Designing a minibinder for an archaeal nucleotidyl transferase domain

A phenylalanine sits on a strand of our target, an aromatic ring in a site rich in aspartate and glutamate. The target is a polymerase nucleotidyl transferase domain-containing protein from a Candidatus Bathyarchaeota archaeon.

Its sequence is: MPGGRWKMRRRCSGSWESRLRELLSGPNVEDLYEGLRGLLEELIARLSPVAVLVAGSLARGEFVRGMSDIDILILVREAPSDEERFSLASVGGVDVEMAIYGVDEVLMMAREGSFFILDALENGAVIYGRLPEGLRAFRRTGGTA

We start from this 63-residue minibinder: VSLRDRPGSLEELRARFYARVGREPTERELRRLDRRIRRHRLPYRASPGFEALFEAFIERVRR

Folding the sequences together gives this model.
Amino acid sequence: MPGGRWKMRRRCSGSWESRLRELLSGPNVEDLYEGLRGLLEELIARLSPVAVLVAGSLARGEFVRGMSDIDILILVREAPSDEERFSLASVGGVDVEMAIYGVDEVLMMAREGSFFILDALENGAVIYGRLPEGLRAFRRTGGTA
Amino acid sequence: VSLRDRPGSLEELRARFYARVGREPTERELRRLDRRIRRHRLPYRASPGFEALFEAFIERVRR
């Protein structure tokens, strides 16, 4: 019985907390880790998302403390109610936008040329889960529509 | 340029903010709200998506 599903190498490489910490390893953002981890832990437990991406300037390596926001894209199987779609918080004086979209919504928005979505798919850091197959095409080529 | 991008649209956001918070928004607050509305391609008036984003923003400000 050499390896059940619980023995996968992915387990050794990759808690989402470790990926988040790596993303926040720079001196201008390292103090944000505990606050962001707490926000994301609650969302992951509640929503059981397909994937969570950090997008925007942080993911592109262009974050400027005092000017930039943190943008979080949360992918779920079925589109949320509109009342549950957005959450805003502050961590270390930095605004954090969390936006929840269904996988099919994101696919449609990408095909329609949404810059925010296309940038998130191409440049975003996937810290939890994995992008569905149909969305990964946007990540590697940056424009196979 | 659409009519919703004119100064009148920002005045409507100011009025909605005042009604909910009891003070004028700062210019920074207003610009951040405006940017997020545009980013998610939301109309500047009553729609389920606009109301959801606006409510999240108000909740953040009230903390």
């Amino acid at each position: 019985m050499p390896g059940g599903r619980w023995k996968m190498r992915r387990r050794c490489s990759g808690s989402w907390e470790s990926r988040l910490r790596e993303l926040l390893s720079g001196p201008n953002v390292e103090d944000l880790y505990e606050g962001l981890r707490g926000l994301l832990e609650e969302l992951i437990a509640r929503l059981s998302p397909v994937a969570v991406l950090v997008a925007g300037s942080l993911a592109r390596g262009e974050f400027v403390r005092g000017m930039s926001d943190i943008d979080i894209l949360i992918l779920v199987r079925e589109a949320p109610s509109d009342e549950e779609r957005f959450s805003l918080a502050s961590v270390g004086g930095v605004d954090v936008e969390m936006a929840i979209y269904g996988v099919d919504e994101v696919l449609m928005m990408a095909r329609e040329g949404s810059f925010f979505i296309l940038d998130a798919l191409e440049n975003g850091a996937v810290i939890y889960g994995r992008l569905p197959e149909g969305l990964r095409a946007f990540r590697r080529t940056g424009g196979t529509a | 340029v659409s009519l919703r991008d004119r100064p009148g649209s920002l005045e409507e956001l100011r009025a909605r903010f005042y009604a909910r918070v009891g003070r004028e928004p700062t210019e920074r607050e207003l610009r951040r709200l405006d940017r997020r509305i545009r980013r998610h391609r939301l109309p500047y008036r009553a729609s389920p998506g606009f109301e959801a984003l606006f409510e999240a923003f108000i909740e953040r400000v009230r903390r």

All the structures and binding effects here, however believable, are computed and not measured.

That ring is the target's Phe86, and the binder's His40, Leu42 and Leu53 rest against it. Arginines on the binder's second helix face the target's Asp69, Asp71, Asp95 and Glu97, while its third helix runs past the target's Asp82 and Leu88. Each trial mutates the running best.

What happens with R39K, on the second helix? Predicted affinity increases. Arg39 forms a salt bridge with the target's Asp71 and lies against Phe116. Lysine keeps both contacts and also pairs with Glu97, while the binder's Arg36 gains a bridge to the target's Asp95. The compact charged tip may fit better between two acids. R39K is carried forward.

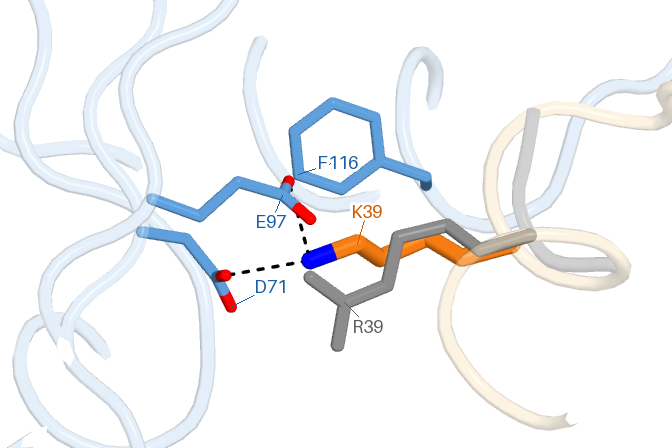
R39K beside target Asp71, Glu97 and Phe116, with the old side chain gray, the new one orange and target residues blue. Only one of the repeated predictions is pictured each time, with dashes for its possible hydrogen bonds; a bond that most other predictions lack is treated as absent in the text.

How about R36L, a turn earlier on that helix? Predicted affinity holds about level. Leucine gives up bridges to the target's Asp69, Asp95 and Glu97, but keeps touching Leu88 and packs against Glu97. The binder's Arg28 picks up a bridge to Asp95, which may help offset the losses. The running best stays as it is.

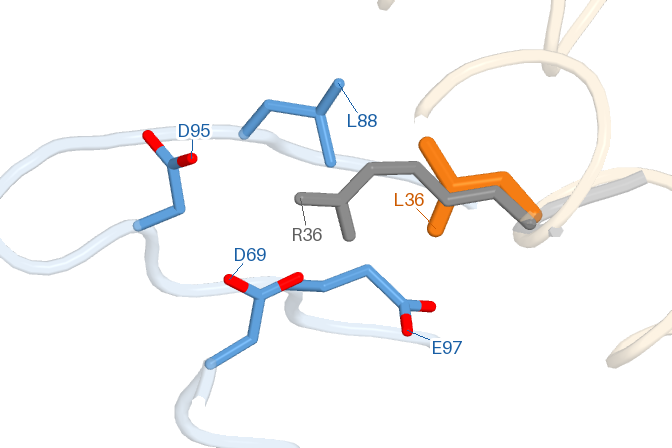
R36L with target Asp69, Leu88, Asp95 and Glu97.

What does a methyl group do on the third helix, in G49A? It decreases predicted affinity, so glycine stays. Both residues only graze the target's Asp82 and Phe86, and the contacts do not explain the drop.

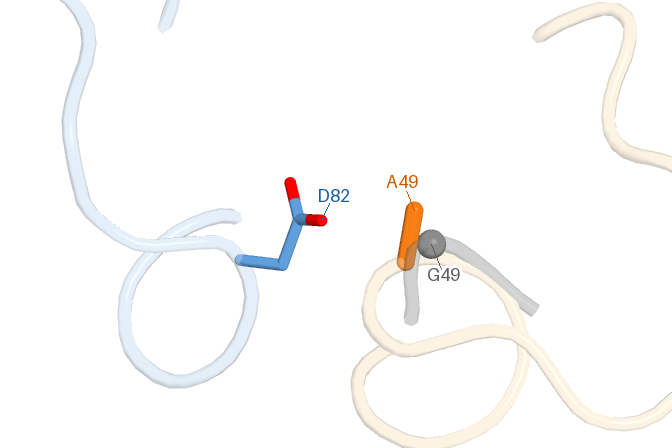
G49A near target Asp82.

And if G49A comes with A52G, on the same helix? Predicted affinity decreases sharply, and neither is kept. Contacts remain faint: position 49 no longer brushes the target's Asp82, nor position 52 its Glu83. Since the pair fares worse than G49A alone, A52G seems to add harm, perhaps because glycine loosens the helix.

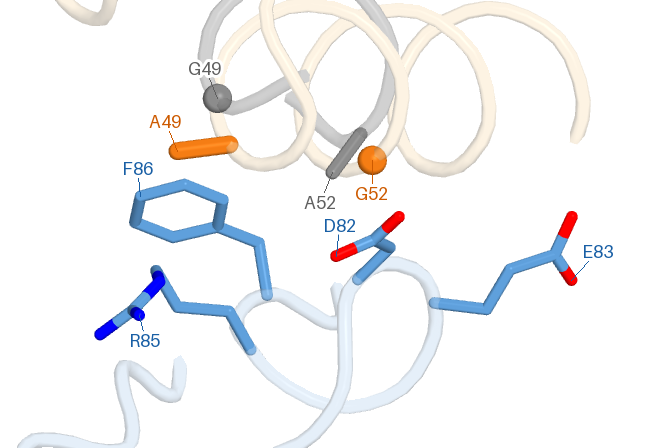
G49A and A52G with target Asp82, Glu83, Arg85 and Phe86.

What if we combine R32K and R36L on the second helix? Together they increase predicted affinity. Lys32 loses arginine's hydrogen bond to the backbone of the target's Met67, but keeps the bridges to Asp69 and Asp95, adds one to Glu97 and packs against Asp95. Leu36 trades its bridges for packing against Glu97, which the binder's His40 now releases. R36L alone makes little difference, so the lysine probably supplies the gain, though it may need the leucine beside it. Both enter the running best.

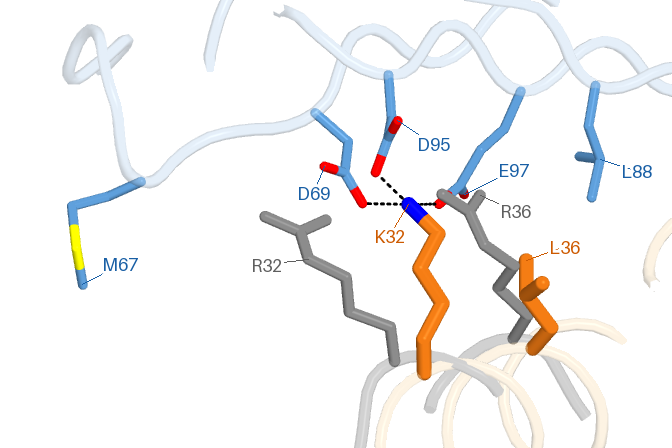
R32K and R36L with target Met67, Asp69, Leu88, Asp95 and Glu97.

How does a branched side chain fare in G49V? There is a large decrease in predicted affinity. Valine does pack against the target's Phe86, which glycine hardly reaches, and the binder's Arg63 gains a hydrogen bond to the backbone of the target's Leu88. Added contacts can mislead, then. With alanine also unfavorable, the helix may need to lie closer here than a side chain allows. Gly49 remains.

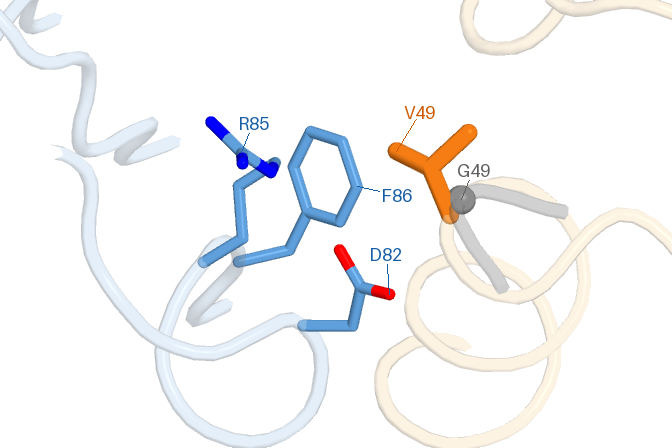
G49V with target Asp82, Arg85 and Phe86.

What comes of R60F, late in the third helix? Predicted affinity increases. Arg60 lies against the target's Leu88 and Ala89 and bridges to Asp95. Phenylalanine loses the bridge and packs against all three, while the binder's Phe57 eases away from Leu88. Covering this nonpolar patch with a ring is plausibly worth more than the ion pair. We carry R60F forward.

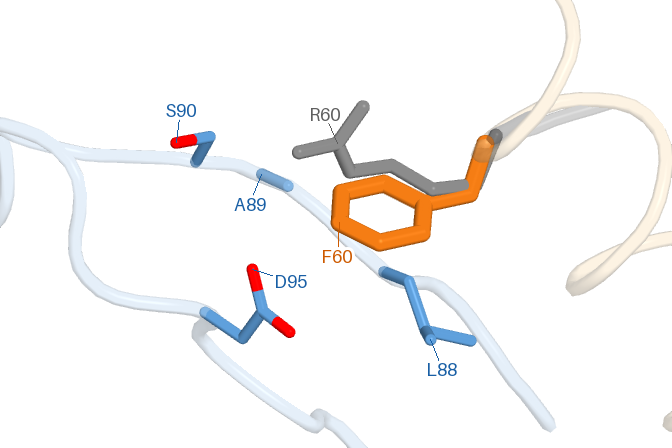
R60F with target Leu88, Ala89, Ser90 and Asp95.

Suppose we make K39Y on the second helix and A52I on the third? Predicted affinity decreases steeply, and the binder cannot be placed reliably, so its new contacts are unknown. In the running best, Lys39 bridges the target's Asp71 and Glu97, and Ala52 now sits against its Asp82 and Phe86. Lost charge, crowding or both could be responsible. Neither mutation is kept.

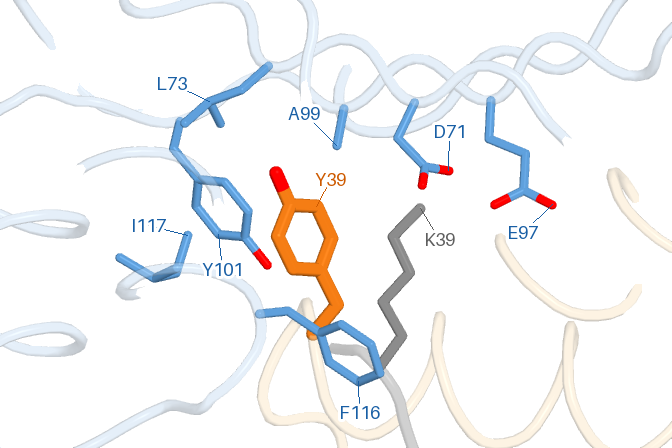
K39Y with nearby target residues, including Asp71, Glu97, Tyr101 and Phe116.

What about R35E on the second helix, with R41F in the following loop? The pair greatly decreases predicted affinity and is dropped. Arg35 bridges the target's Asp69 and Glu97, whereas glutamate puts a negative charge next to Asp69. Arg41 touches the target's Ser114, whereas phenylalanine finds no lasting partner. Repulsion is a likely contributor, but we cannot separate the two mutations.

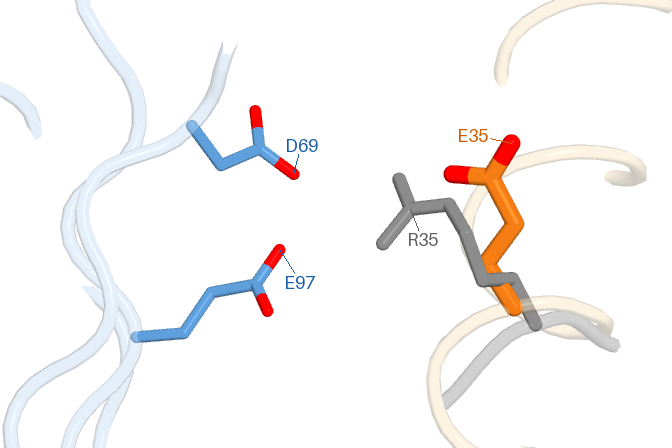
R35E with target Asp69 and Glu97.

Where does H40I, at the end of the second helix, take us? To a large decrease in predicted affinity. Histidine nestles among the target's Phe86, Tyr101 and Phe116 and hydrogen bonds to Tyr101. Isoleucine keeps only Phe86, and the binder's Leu42, Ala52 and Ala56 all lose their packing against that ring. His40 appears to seat this whole region, and it stays.

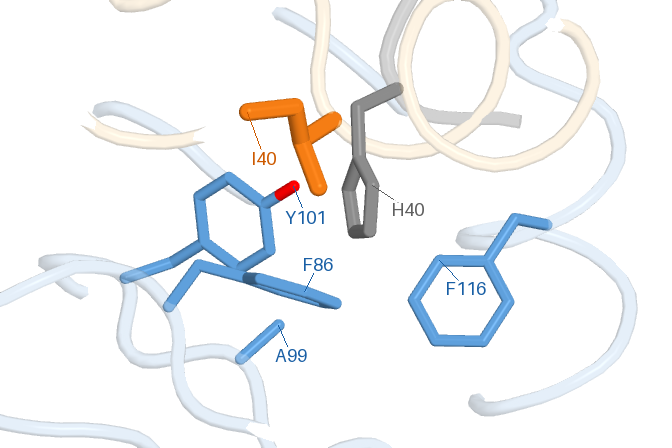
H40I with target Phe86, Ala99, Tyr101 and Phe116.

What would you expect from K39F, next to the target's Phe116? Predicted affinity decreases markedly. The new ring meets the target's Phe115 and Phe116, but the bridges to Asp71 and Glu97 vanish. Aromatic packing apparently cannot repay their loss, so we keep lysine.

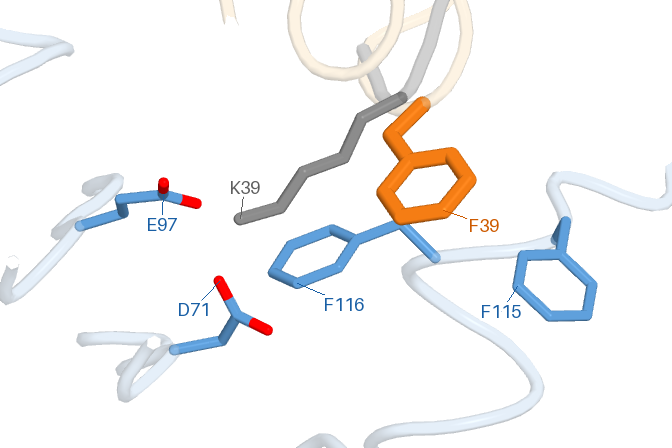
K39F with target Asp71, Glu97, Phe115 and Phe116.

And the larger ring of K39W? Again predicted affinity decreases by a wide margin, and lysine stays. Tryptophan lies against the target's Asp71 and Phe116 with no charge to offer the acids. Every design with an aromatic residue here fares poorly, suggesting that the position needs a cation.

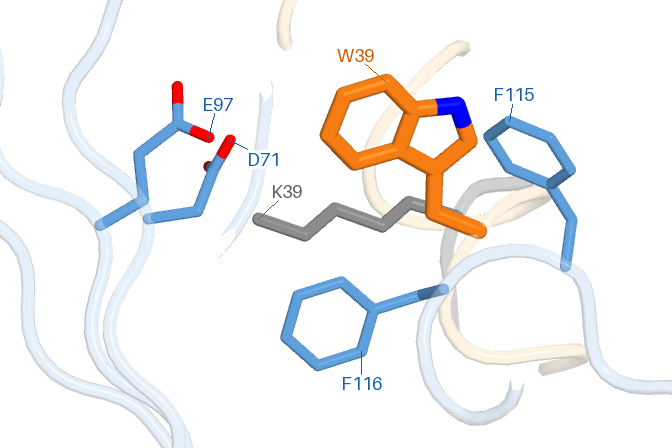
K39W with target Asp71, Glu97, Phe115 and Phe116.

What does R63Q do at the binder's C terminus? It leaves predicted affinity essentially unchanged. Neither arginine nor glutamine holds a consistent contact with the target, so this charge seems to matter little. The running best retains Arg63.

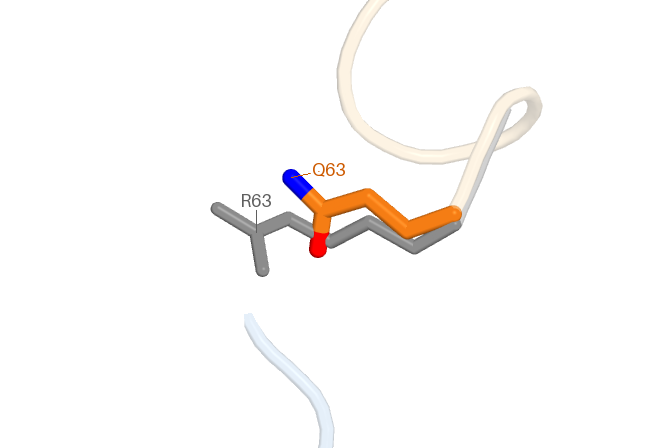
R63Q, with no target residue close enough to draw.

How does P48L play out at the start of the third helix? Predicted affinity decreases, and proline stays. Both side chains rest on the target's Asp82, so the contacts offer no explanation. Proline often suits the first turn of a helix and may help set its shape here.

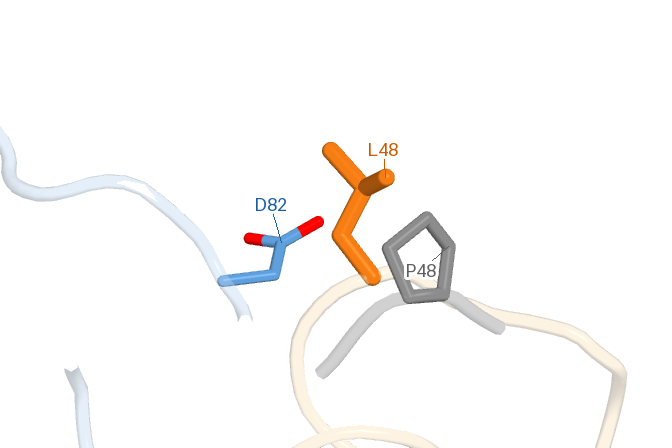
P48L beside target Asp82.

What follows from two polar substitutions, R35T and F60N? A decrease in predicted affinity, so both are set aside. Thr35 has no stable contact to replace the bridges to the target's Asp69 and Glu97. Asn60 keeps touching the target's Leu88 but loses Ala89 and Asp95, and the binder's Lys32 also stops packing against Asp95. Either mutation could account for the drop.

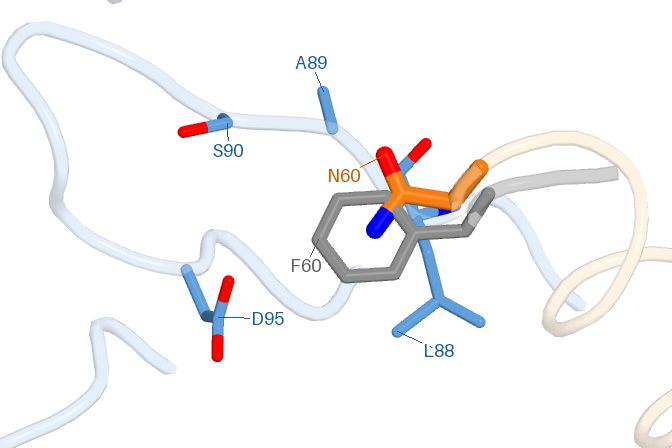
F60N with target Leu88, Ala89, Ser90 and Asp95.

What if F57Y adds a hydroxyl on the third helix? Predicted affinity stays about the same. Either ring only skims the target's Leu88, which presumably leaves the hydroxyl little to do. Phe57 is retained.

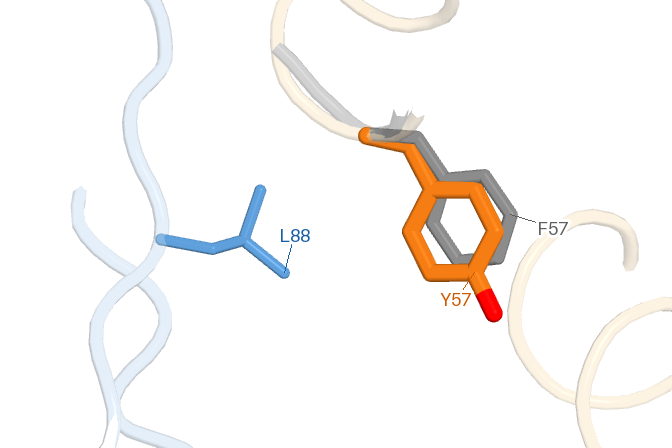
F57Y near target Leu88.

The overall best design carries R32K, R36L, R39K and R60F. Its interface is modelled with confidence, and its predicted affinity is far above that of the start.

Its sequence is: VSLRDRPGSLEELRARFYARVGREPTERELRKLDRLIRKHRLPYRASPGFEALFEAFIEFVRR

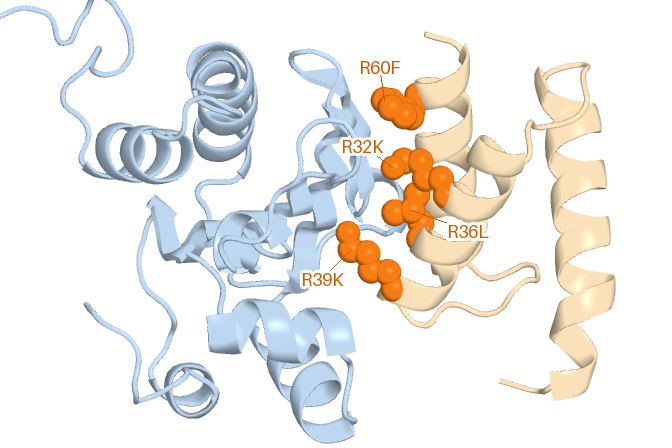
The final complex, with the target pale blue, the binder pale orange and side chains that differ from the start as orange spheres.

So what does this target want from a binder? The predictions favor positive charges facing its Asp69, Asp71, Asp95 and Glu97: lysines at binder positions 32 and 39 and arginine at 35, each reaching more than one acid. Leucine serves at 36 alongside Lys32. They favor histidine at 40, among the target's Phe86, Tyr101 and Phe116, and phenylalanine at 60, over its Leu88 and Ala89.

Around the target's Asp82 and Phe86, they favor keeping the binder's compact Pro48, Gly49 and Ala52, with Leu42, Leu53 and Ala56 completing the nonpolar cover of the ring. Binder positions 57 and 63 tolerate the mutations tried. The predictions argue against aromatic residues at 39, isoleucine at 40, leucine at 48 and added bulk at 49. Less certainly, because the evidence comes from paired mutations, they also argue against replacing Ala52 or removing or reversing the charge at 35.